Side-chain swaps in an antibody Fv against an anti-sigma factor antagonist

The target is an anti-sigma factor antagonist from Micromonospora.

Target sequence: MPVIRVGGDLAYTTASPLRSEIDRELQAGPATLVLDFANLQFIDSTGLSIIVHTWREGLRDGVTLRLRAVPRFLETILDMTGVTNLLARSTSGDAPLGTEPDGQPTVTA

Starting Fv, with heavy (HC) and light (LC) chains each numbered sequentially: VH: EVQLVQSGAEVKKPGESLKISCKGSGYTSTDYRIGWVRQMPGKGLEWMGIIRPGYGIIRYSPSFQGQVTISADKSITTAYLQWSSLKASDTAMYYCARDHKSSDTANFKLWGQGTLVTVSS VL: DIVMTQTPLSSPVTLGQPASISCRSSQSLNELFGYTDLSWLQQRPGQPPRLLIYEASKRDSGVPDRFSGSGAGTDFTLKISRVEAEDVGVYYCMQTFAVPYTFGGGTKVEIK

A model of the two together, with the target as the first chain:
Amino acid sequence: MPVIRVGGDLAYTTASPLRSEIDRELQAGPATLVLDFANLQFIDSTGLSIIVHTWREGLRDGVTLRLRAVPRFLETILDMTGVTNLLARSTSGDAPLGTEPDGQPTVTA
Amino acid sequence: EVQLVQSGAEVKKPGESLKISCKGSGYTSTDYRIGWVRQMPGKGLEWMGIIRPGYGIIRYSPSFQGQVTISADKSITTAYLQWSSLKASDTAMYYCARDHKSSDTANFKLWGQGTLVTVSS
Amino acid sequence: DIVMTQTPLSSPVTLGQPASISCRSSQSLNELFGYTDLSWLQQRPGQPPRLLIYEASKRDSGVPDRFSGSGAGTDFTLKISRVEAEDVGVYYCMQTFAVPYTFGGGTKVEIK
């Protein structure tokens, strides 16, 4: 189960490394992808769109997106924009029975 | 010209193995999805599974999980559908389809001509 | 799994008259940013399926403008404004919002 750690600012000017890391982890065909926000300091609309896009693509390919260690300011933004409800409403396709990769690299945005 | 060409019709006996193919040509994108669809005689369409070859992603409908194997060879732009042991109930038309490369959605524009598989004693 | 329910099962229609086909999904097919992963396919007798409409309302290239798609959320409609002889066949809605992808049961359009 790959985990991408997103720290610092996730904004227009800093988003490319996160997009690249998500793509790299998805190329292994995981059943679940975790974004860890324990060290996230700031997010703008570009950062939010990456979360939503990753979730949307995950539904199409049977990859469950999970958000971990969400700081309070991000939780508030996700609630206000309706993203929390969007992620909770959908079951990204059921993962096949079997093993998922663990211990994936960390990406700082 | 962009197209999907499937392997020819098959007449098989129960218990035999089979691997049918779906070869793509004319498209320039390396990021695409190939879906397999079953149509039993006189029945509707059933999605069997999808493969995204650039991304190691293979996903099956629950009804087909463990019943077939989907695979691909990227070097020849070919996807495969495979049975290790055919049953008479596998008699059907099988289509492959590819998603529309100018869209972010998995909307399947390209369809193969179909492969008729007949399994009888 | 998202269940797609089509009505009617059969639509006999007089040449030149309209036809309307309904598709309902068991879950919303809308994405937050406006994409709707709903397609309409046509299958003429003896032929493979053909894409007519994608993203609920967008006609694929080469599809006549008498075909139109509409709807959002869970309710979708395909309309043929004036049915022609070549429109005979079975029409399917298909969701590609989430794996496993699913089809409606089909609607047979025929000339009466």

All structures and binding effects described here are computed predictions, and none is a measurement.

Candidate 1 is LC p.Asp37Ser, replacing an aspartate that forms a salt bridge with target Arg60. The model predicts impaired binding relative to the starting design. Serine only grazes Arg60, and LC Tyr35 stops resting against target Arg56. The missing charge pair is the likely cost, and the start remains the current lead.

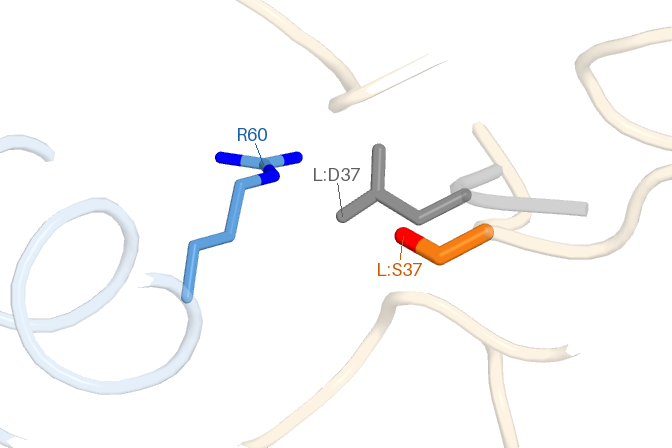
LC p.Asp37Ser beside target Arg60, with the old side chain gray, the new one orange and the target blue. The close-ups each come from a single predicted structure, whose polar contacts are dashed; the description keeps to bonds found in a majority of the models.

Candidate 2 is HC p.Asp104Pro + LC p.Asp37Ser. Both aspartates engage target Arg60, through a backbone hydrogen bond and a salt bridge respectively. The expected effect on affinity is strongly detrimental. No reliable complex emerges, so contacts cannot show what proline adds to the penalty of serine.

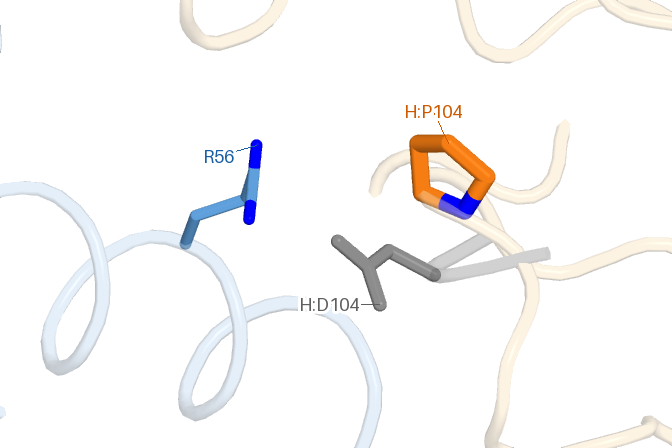
HC p.Asp104Pro near target Arg56, overlaid on the earlier design's pose.

Candidate 3 is HC p.Ala106Gly + LC p.Glu31Asp + LC p.Asp37Ser + LC p.Tyr101Phe. LC Glu31 pairs with target Arg56. The others meet target Arg60: alanine marginally, aspartate by charge, and tyrosine by packing and a hydrogen bond to its backbone. The set is predicted to be very unfavorable for binding. Its placement is uncertain, perhaps because Arg60 loses polar partners.

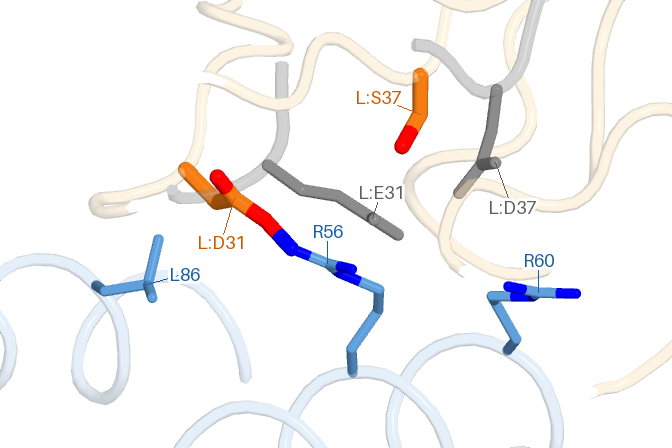
LC p.Glu31Asp + LC p.Asp37Ser with target Arg56, Arg60 and Leu86.

Candidate 4 is HC p.Arg59Ile + HC p.Ala106Tyr + LC p.Glu31Asp + LC p.Phe33Tyr. HC Arg59 hydrogen-bonds to the target backbone at Pro30, Asp61 and Gly62, while the others meet target Arg60, Arg56 and Val52 respectively. The modelled interface binds far worse. No dependable pose results. Isoleucine cannot reproduce arginine's hydrogen bonds, though no swap is isolated here.

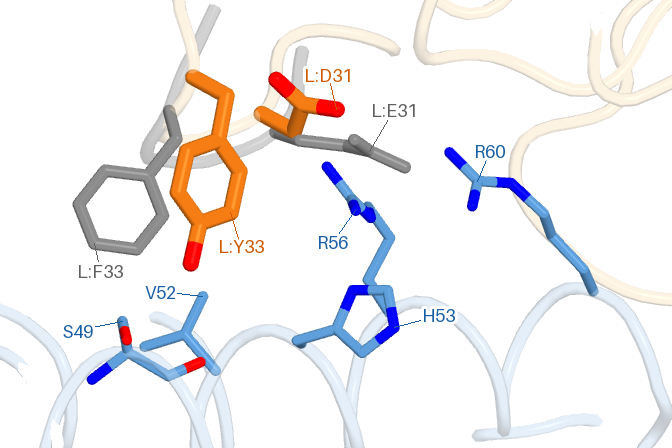
LC p.Phe33Tyr + LC p.Glu31Asp near target Val52 and Arg56, overlaid on the earlier design's pose.

Candidate 5 is HC p.Gly54Lys + LC p.Leu32Ile. The glycine skims target Gln27, and the leucine lies against target Val83 and Leu86. The predicted interaction gains strength over the current lead. HC Lys54 forms a salt bridge with Asp23 on a target helix, while LC Ile32 and LC Glu31 both contact Leu86. The added charge pair may explain the gain, but the swaps are not tested separately. Both carry forward.

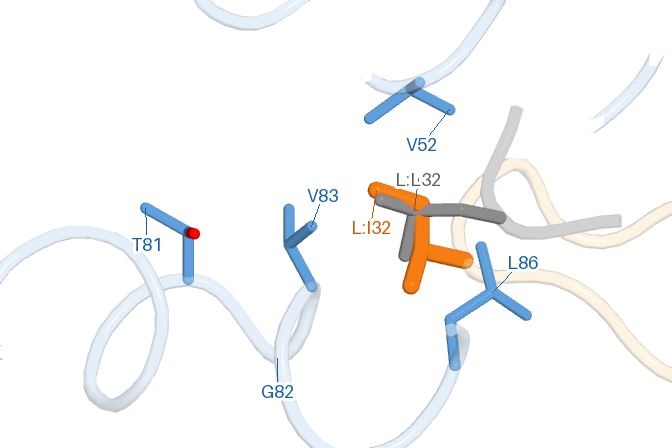
LC p.Leu32Ile among target Val52, Val83 and Leu86.

Candidate 6 is HC p.Tyr55Glu + LC p.Asn30Gln + LC p.Glu31Asp + LC p.Asp37Gly. The tyrosine hydrogen-bonds to target Asp23 and Gly29 and covers Leu26 and Gln27. The LC residues engage target Arg89, Arg56 and Arg60 respectively. The model predicts severely impaired binding. It finds no convincing arrangement, possibly because an acid now faces Asp23 and Arg60 loses a countercharge.

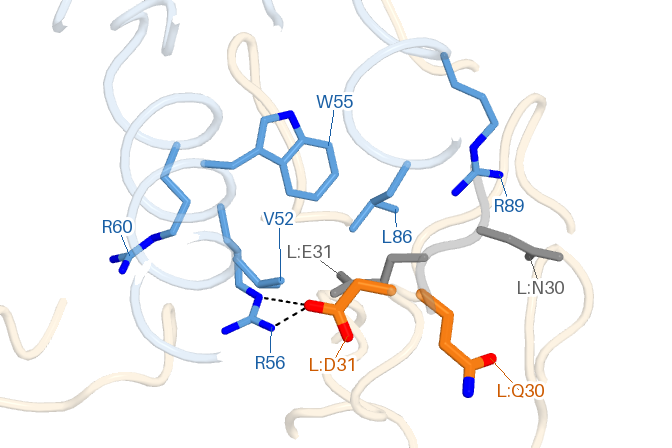
LC p.Glu31Asp + LC p.Asn30Gln with target Arg56, Leu86 and Arg89.

Candidate 7 is HC p.Arg33Tyr. This arginine forms salt bridges with target Glu57 and Asp61 and leans on Arg60. The computed effect on affinity is highly detrimental. This swap alone leaves the complex without a reliable pose, suggesting that these helical acids need a positive partner.

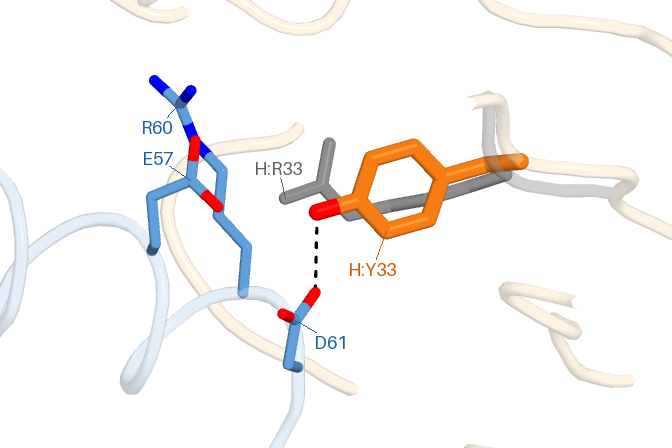
HC p.Arg33Tyr with target Glu57, Arg60 and Asp61.

Candidate 8 is HC p.Ile50Leu + HC p.Asp104Leu + LC p.Glu31Arg + LC p.Phe33Met. The isoleucine brushes target Arg60 and Asp61, and the aspartate has a backbone hydrogen bond with Arg60. The glutamate meets target Arg56 and Leu86, and the phenylalanine target Val52. The combination is predicted to be strongly unfavorable. No trustworthy structure results, although repulsion between LC Arg31 and target Arg56 is a plausible contributor.

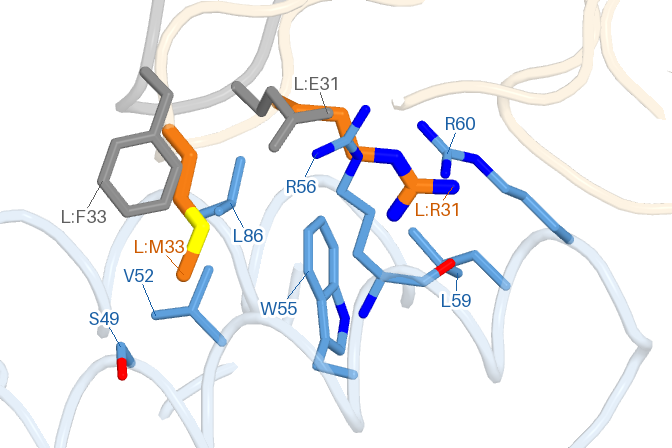
LC p.Glu31Arg + LC p.Phe33Met near target Val52 and Arg56, overlaid on the earlier design's pose.

Candidate 9 is LC p.Ala98Gln, in CDR-L3, where alanine sits against target Leu59. The modelled interface binds better. Glutamine packs against the same leucine, so the contacts do not explain the gain. The swap joins the current lead.

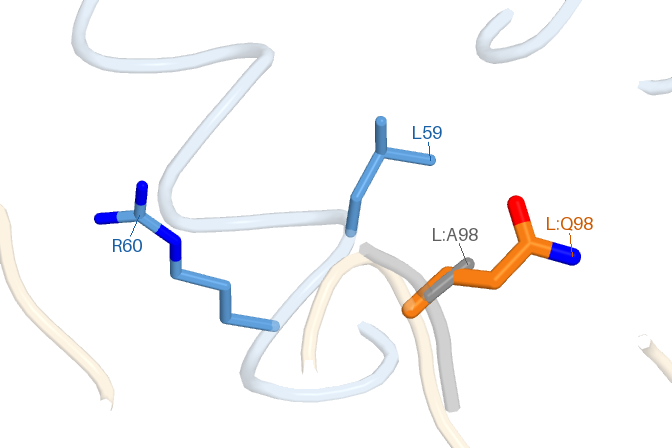
LC p.Ala98Gln beside target Leu59 and Arg60.

Candidate 10 is LC p.Glu31Trp + LC p.Gln98Ala. The glutamate pairs with target Arg56 and touches Trp55 and Leu86, while the glutamine contacts target Leu59. The predicted interaction loses strength against the current lead. LC Trp31 lies against target Trp55, Arg56 and Leu59 without a salt bridge, and LC Ala98 keeps the Leu59 contact. Either the lost charge or the reversal of the previous swap could be responsible.

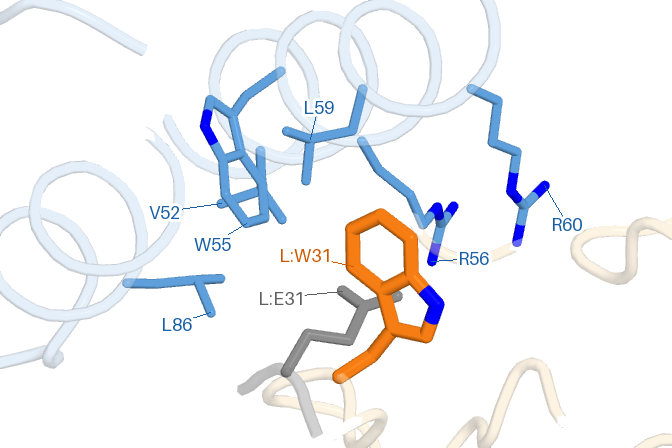
LC p.Glu31Trp among target Trp55, Arg56, Leu59 and Leu86.

Candidate 11 is HC p.Asp104Asn + LC p.Asp37Tyr + LC p.Phe97Ile + LC p.Gln98Tyr. HC Asp104 now only grazes target Arg56 and Arg60, and LC Asp37 pairs with Arg60. LC Phe97 and Gln98 share target Leu59, with the ring also reaching target Trp55 and Arg89. The model predicts greatly impaired binding. HC Asn104 and LC Tyr37 hydrogen-bond to Arg56, and LC Ile97 and Tyr98 contact Trp55, but LC Val99 loses its backbone bond to Leu59 and HC Arg33 sits near the like-charged Arg60. The new contacts apparently fail to compensate for a disturbed interface.

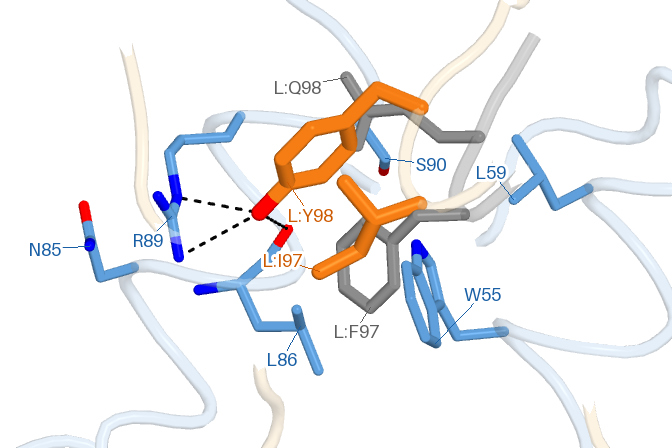
LC p.Gln98Tyr + LC p.Phe97Ile near target Trp55, Leu59 and Arg89, with the old binder overlaid on the new pose.

Candidate 12 is HC p.His100Asp + HC p.Lys101Pro + HC p.Ala106Gly + LC p.Phe33Glu. The histidine and lysine have no persistent target contact, the alanine skims target Arg60, and the phenylalanine rests on target Val52. The expected effect on affinity is beneficial. The new residues touch the target lightly at most, but HC Asp104 gains a salt bridge with Arg60. Reshaping of CDR-H3 may position that acid better, though no single swap can be credited. All four enter the current lead.

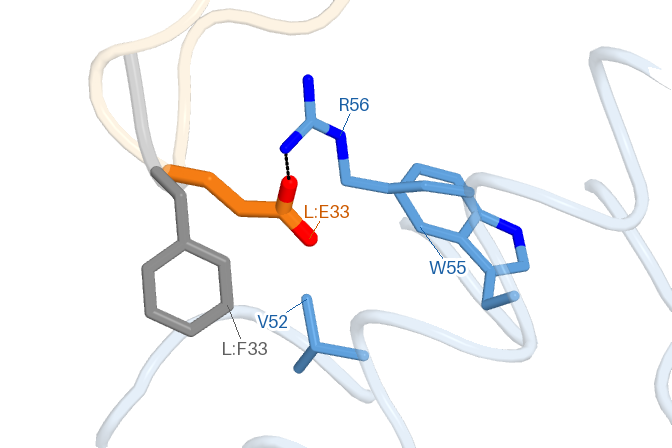
LC p.Phe33Glu with target Val52, Trp55 and Arg56.

Candidate 13 is HC p.Arg33Tyr + HC p.Pro101Asp. The arginine bridges target Glu57 and Asp61, and the proline just reaches Glu57. The pair is predicted to be very unfavorable for binding. HC Tyr33 hydrogen-bonds to Asp61 but cannot form salt bridges, and HC Asp101 makes no lasting contact. HC Asp104 also loses its pairing with target Arg60, and LC Phe97 leaves target Trp55. As in candidate 7, removing the positive charge probably matters.

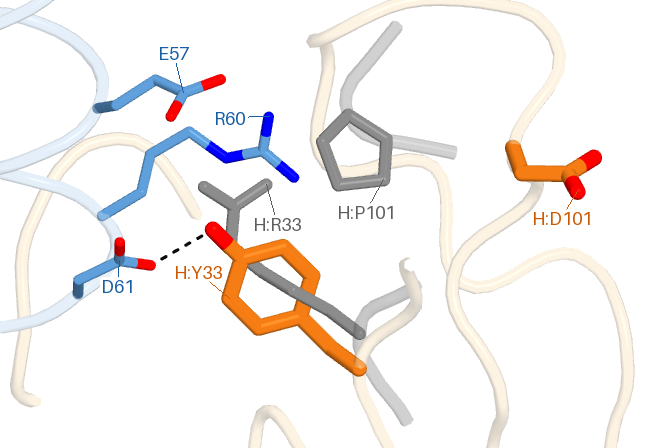
HC p.Arg33Tyr + HC p.Pro101Asp with target Glu57, Arg60 and Asp61.

Candidate 14 is HC p.Asp104Pro. The aspartate now pairs with target Arg56 and Arg60 but lies close to target Glu57. The modelled interface binds about as well as before, and the current lead stays. Proline makes backbone hydrogen bonds with both arginines. Those bonds and relief of repulsion from Glu57 may offset the lost salt bridges.

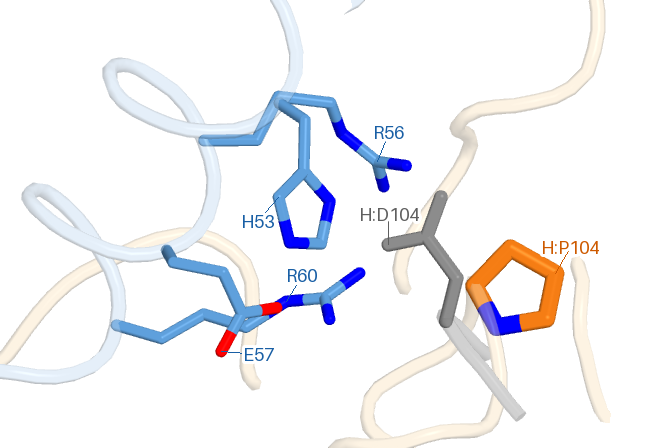
HC p.Asp104Pro among target Arg56, Glu57 and Arg60.

Candidate 15 is LC p.Ile32Pro, where isoleucine contacts target Leu86. The predicted interaction roughly keeps the strength of the current lead, which is retained. Proline nestles against target Trp55, Val83 and Leu86, while LC Asp37 loses a salt bridge with target Arg56. Broader nonpolar packing may balance that loss.

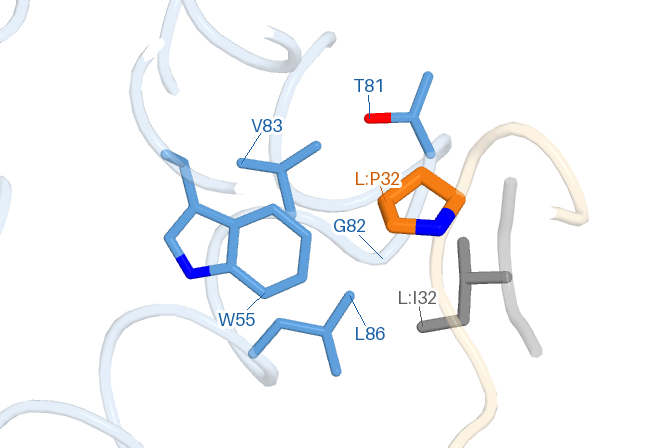
LC p.Ile32Pro beside target Trp55, Val83 and Leu86.

Candidate 16 is HC p.Arg33Val + HC p.Arg52Ser. Each arginine forms salt bridges with target Glu57 and Asp61. The model predicts sharply impaired binding. No credible complex is found, probably because short, neutral side chains leave those acids without partners.

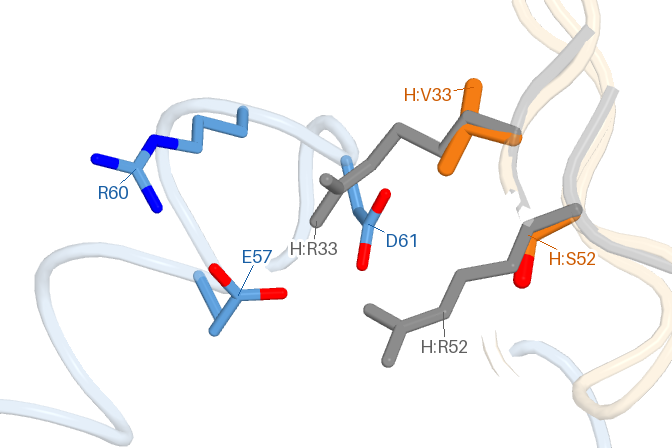
HC p.Arg33Val + HC p.Arg52Ser near target Glu57, Arg60 and Asp61, overlaid on the earlier design's pose.

Candidate 17 is LC p.Glu31Thr. In the current lead, this glutamate no longer holds a stable target contact. Essentially no effect on affinity is expected, and the swap is not kept. Threonine packs against target Trp55 and Arg56. The position is probably tolerant here because it has no salt bridge left to lose.

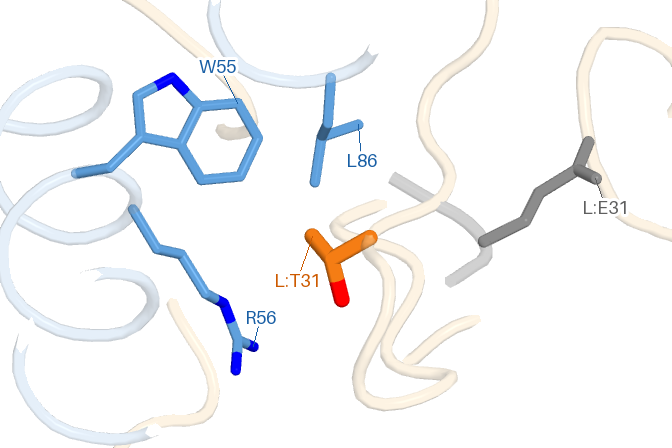
LC p.Glu31Thr near target Trp55, Arg56 and Leu86, with the old binder overlaid on the new pose.

The best design overall is candidate 12, predicted to bind far better than the start. It carries HC p.Gly54Lys + HC p.His100Asp + HC p.Lys101Pro + HC p.Ala106Gly + LC p.Leu32Ile + LC p.Phe33Glu + LC p.Ala98Gln.

Final sequence: VH: EVQLVQSGAEVKKPGESLKISCKGSGYTSTDYRIGWVRQMPGKGLEWMGIIRPKYGIIRYSPSFQGQVTISADKSITTAYLQWSSLKASDTAMYYCARDDPSSDTGNFKLWGQGTLVTVSS VL: DIVMTQTPLSSPVTLGQPASISCRSSQSLNEIEGYTDLSWLQQRPGQPPRLLIYEASKRDSGVPDRFSGSGAGTDFTLKISRVEAEDVGVYYCMQTFQVPYTFGGGTKVEIK

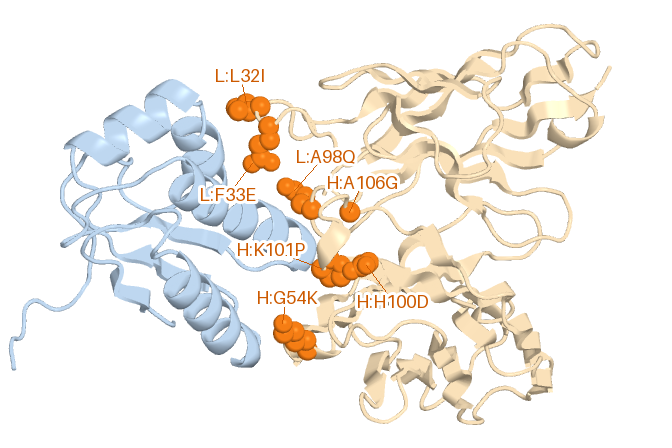
The whole final complex, with the target pale blue, the binder pale orange and side chains that differ from the start as orange spheres.

The predictions favor a binder that matches both kinds of charge on the target's helical stretch from Trp55 to Asp61. HC Arg33 and Arg52 supply positive partners for target Glu57 and Asp61, while LC Asp37 supplies an acid for target Arg56 and Arg60. HC Asp104 also pairs with those arginines, though proline serves about equally well in the final design. At target Asp23, the favored design offers a positive HC Lys54 beside the hydrogen-bonding aromatic HC Tyr55.

Around these charges, the models keep nonpolar packing from LC Phe97 on target Trp55 and Leu59, and from isoleucine or proline at LC 32 on target Leu86. They prefer glutamine to alanine at LC 98, and retain hydrogen bonds to the target backbone from HC Arg59, LC Val99 and LC Tyr101. They argue most clearly against removing the charge of HC Arg33 or LC Asp37, and no tested variant that trades a salt bridge for a bulky aromatic improves predicted binding.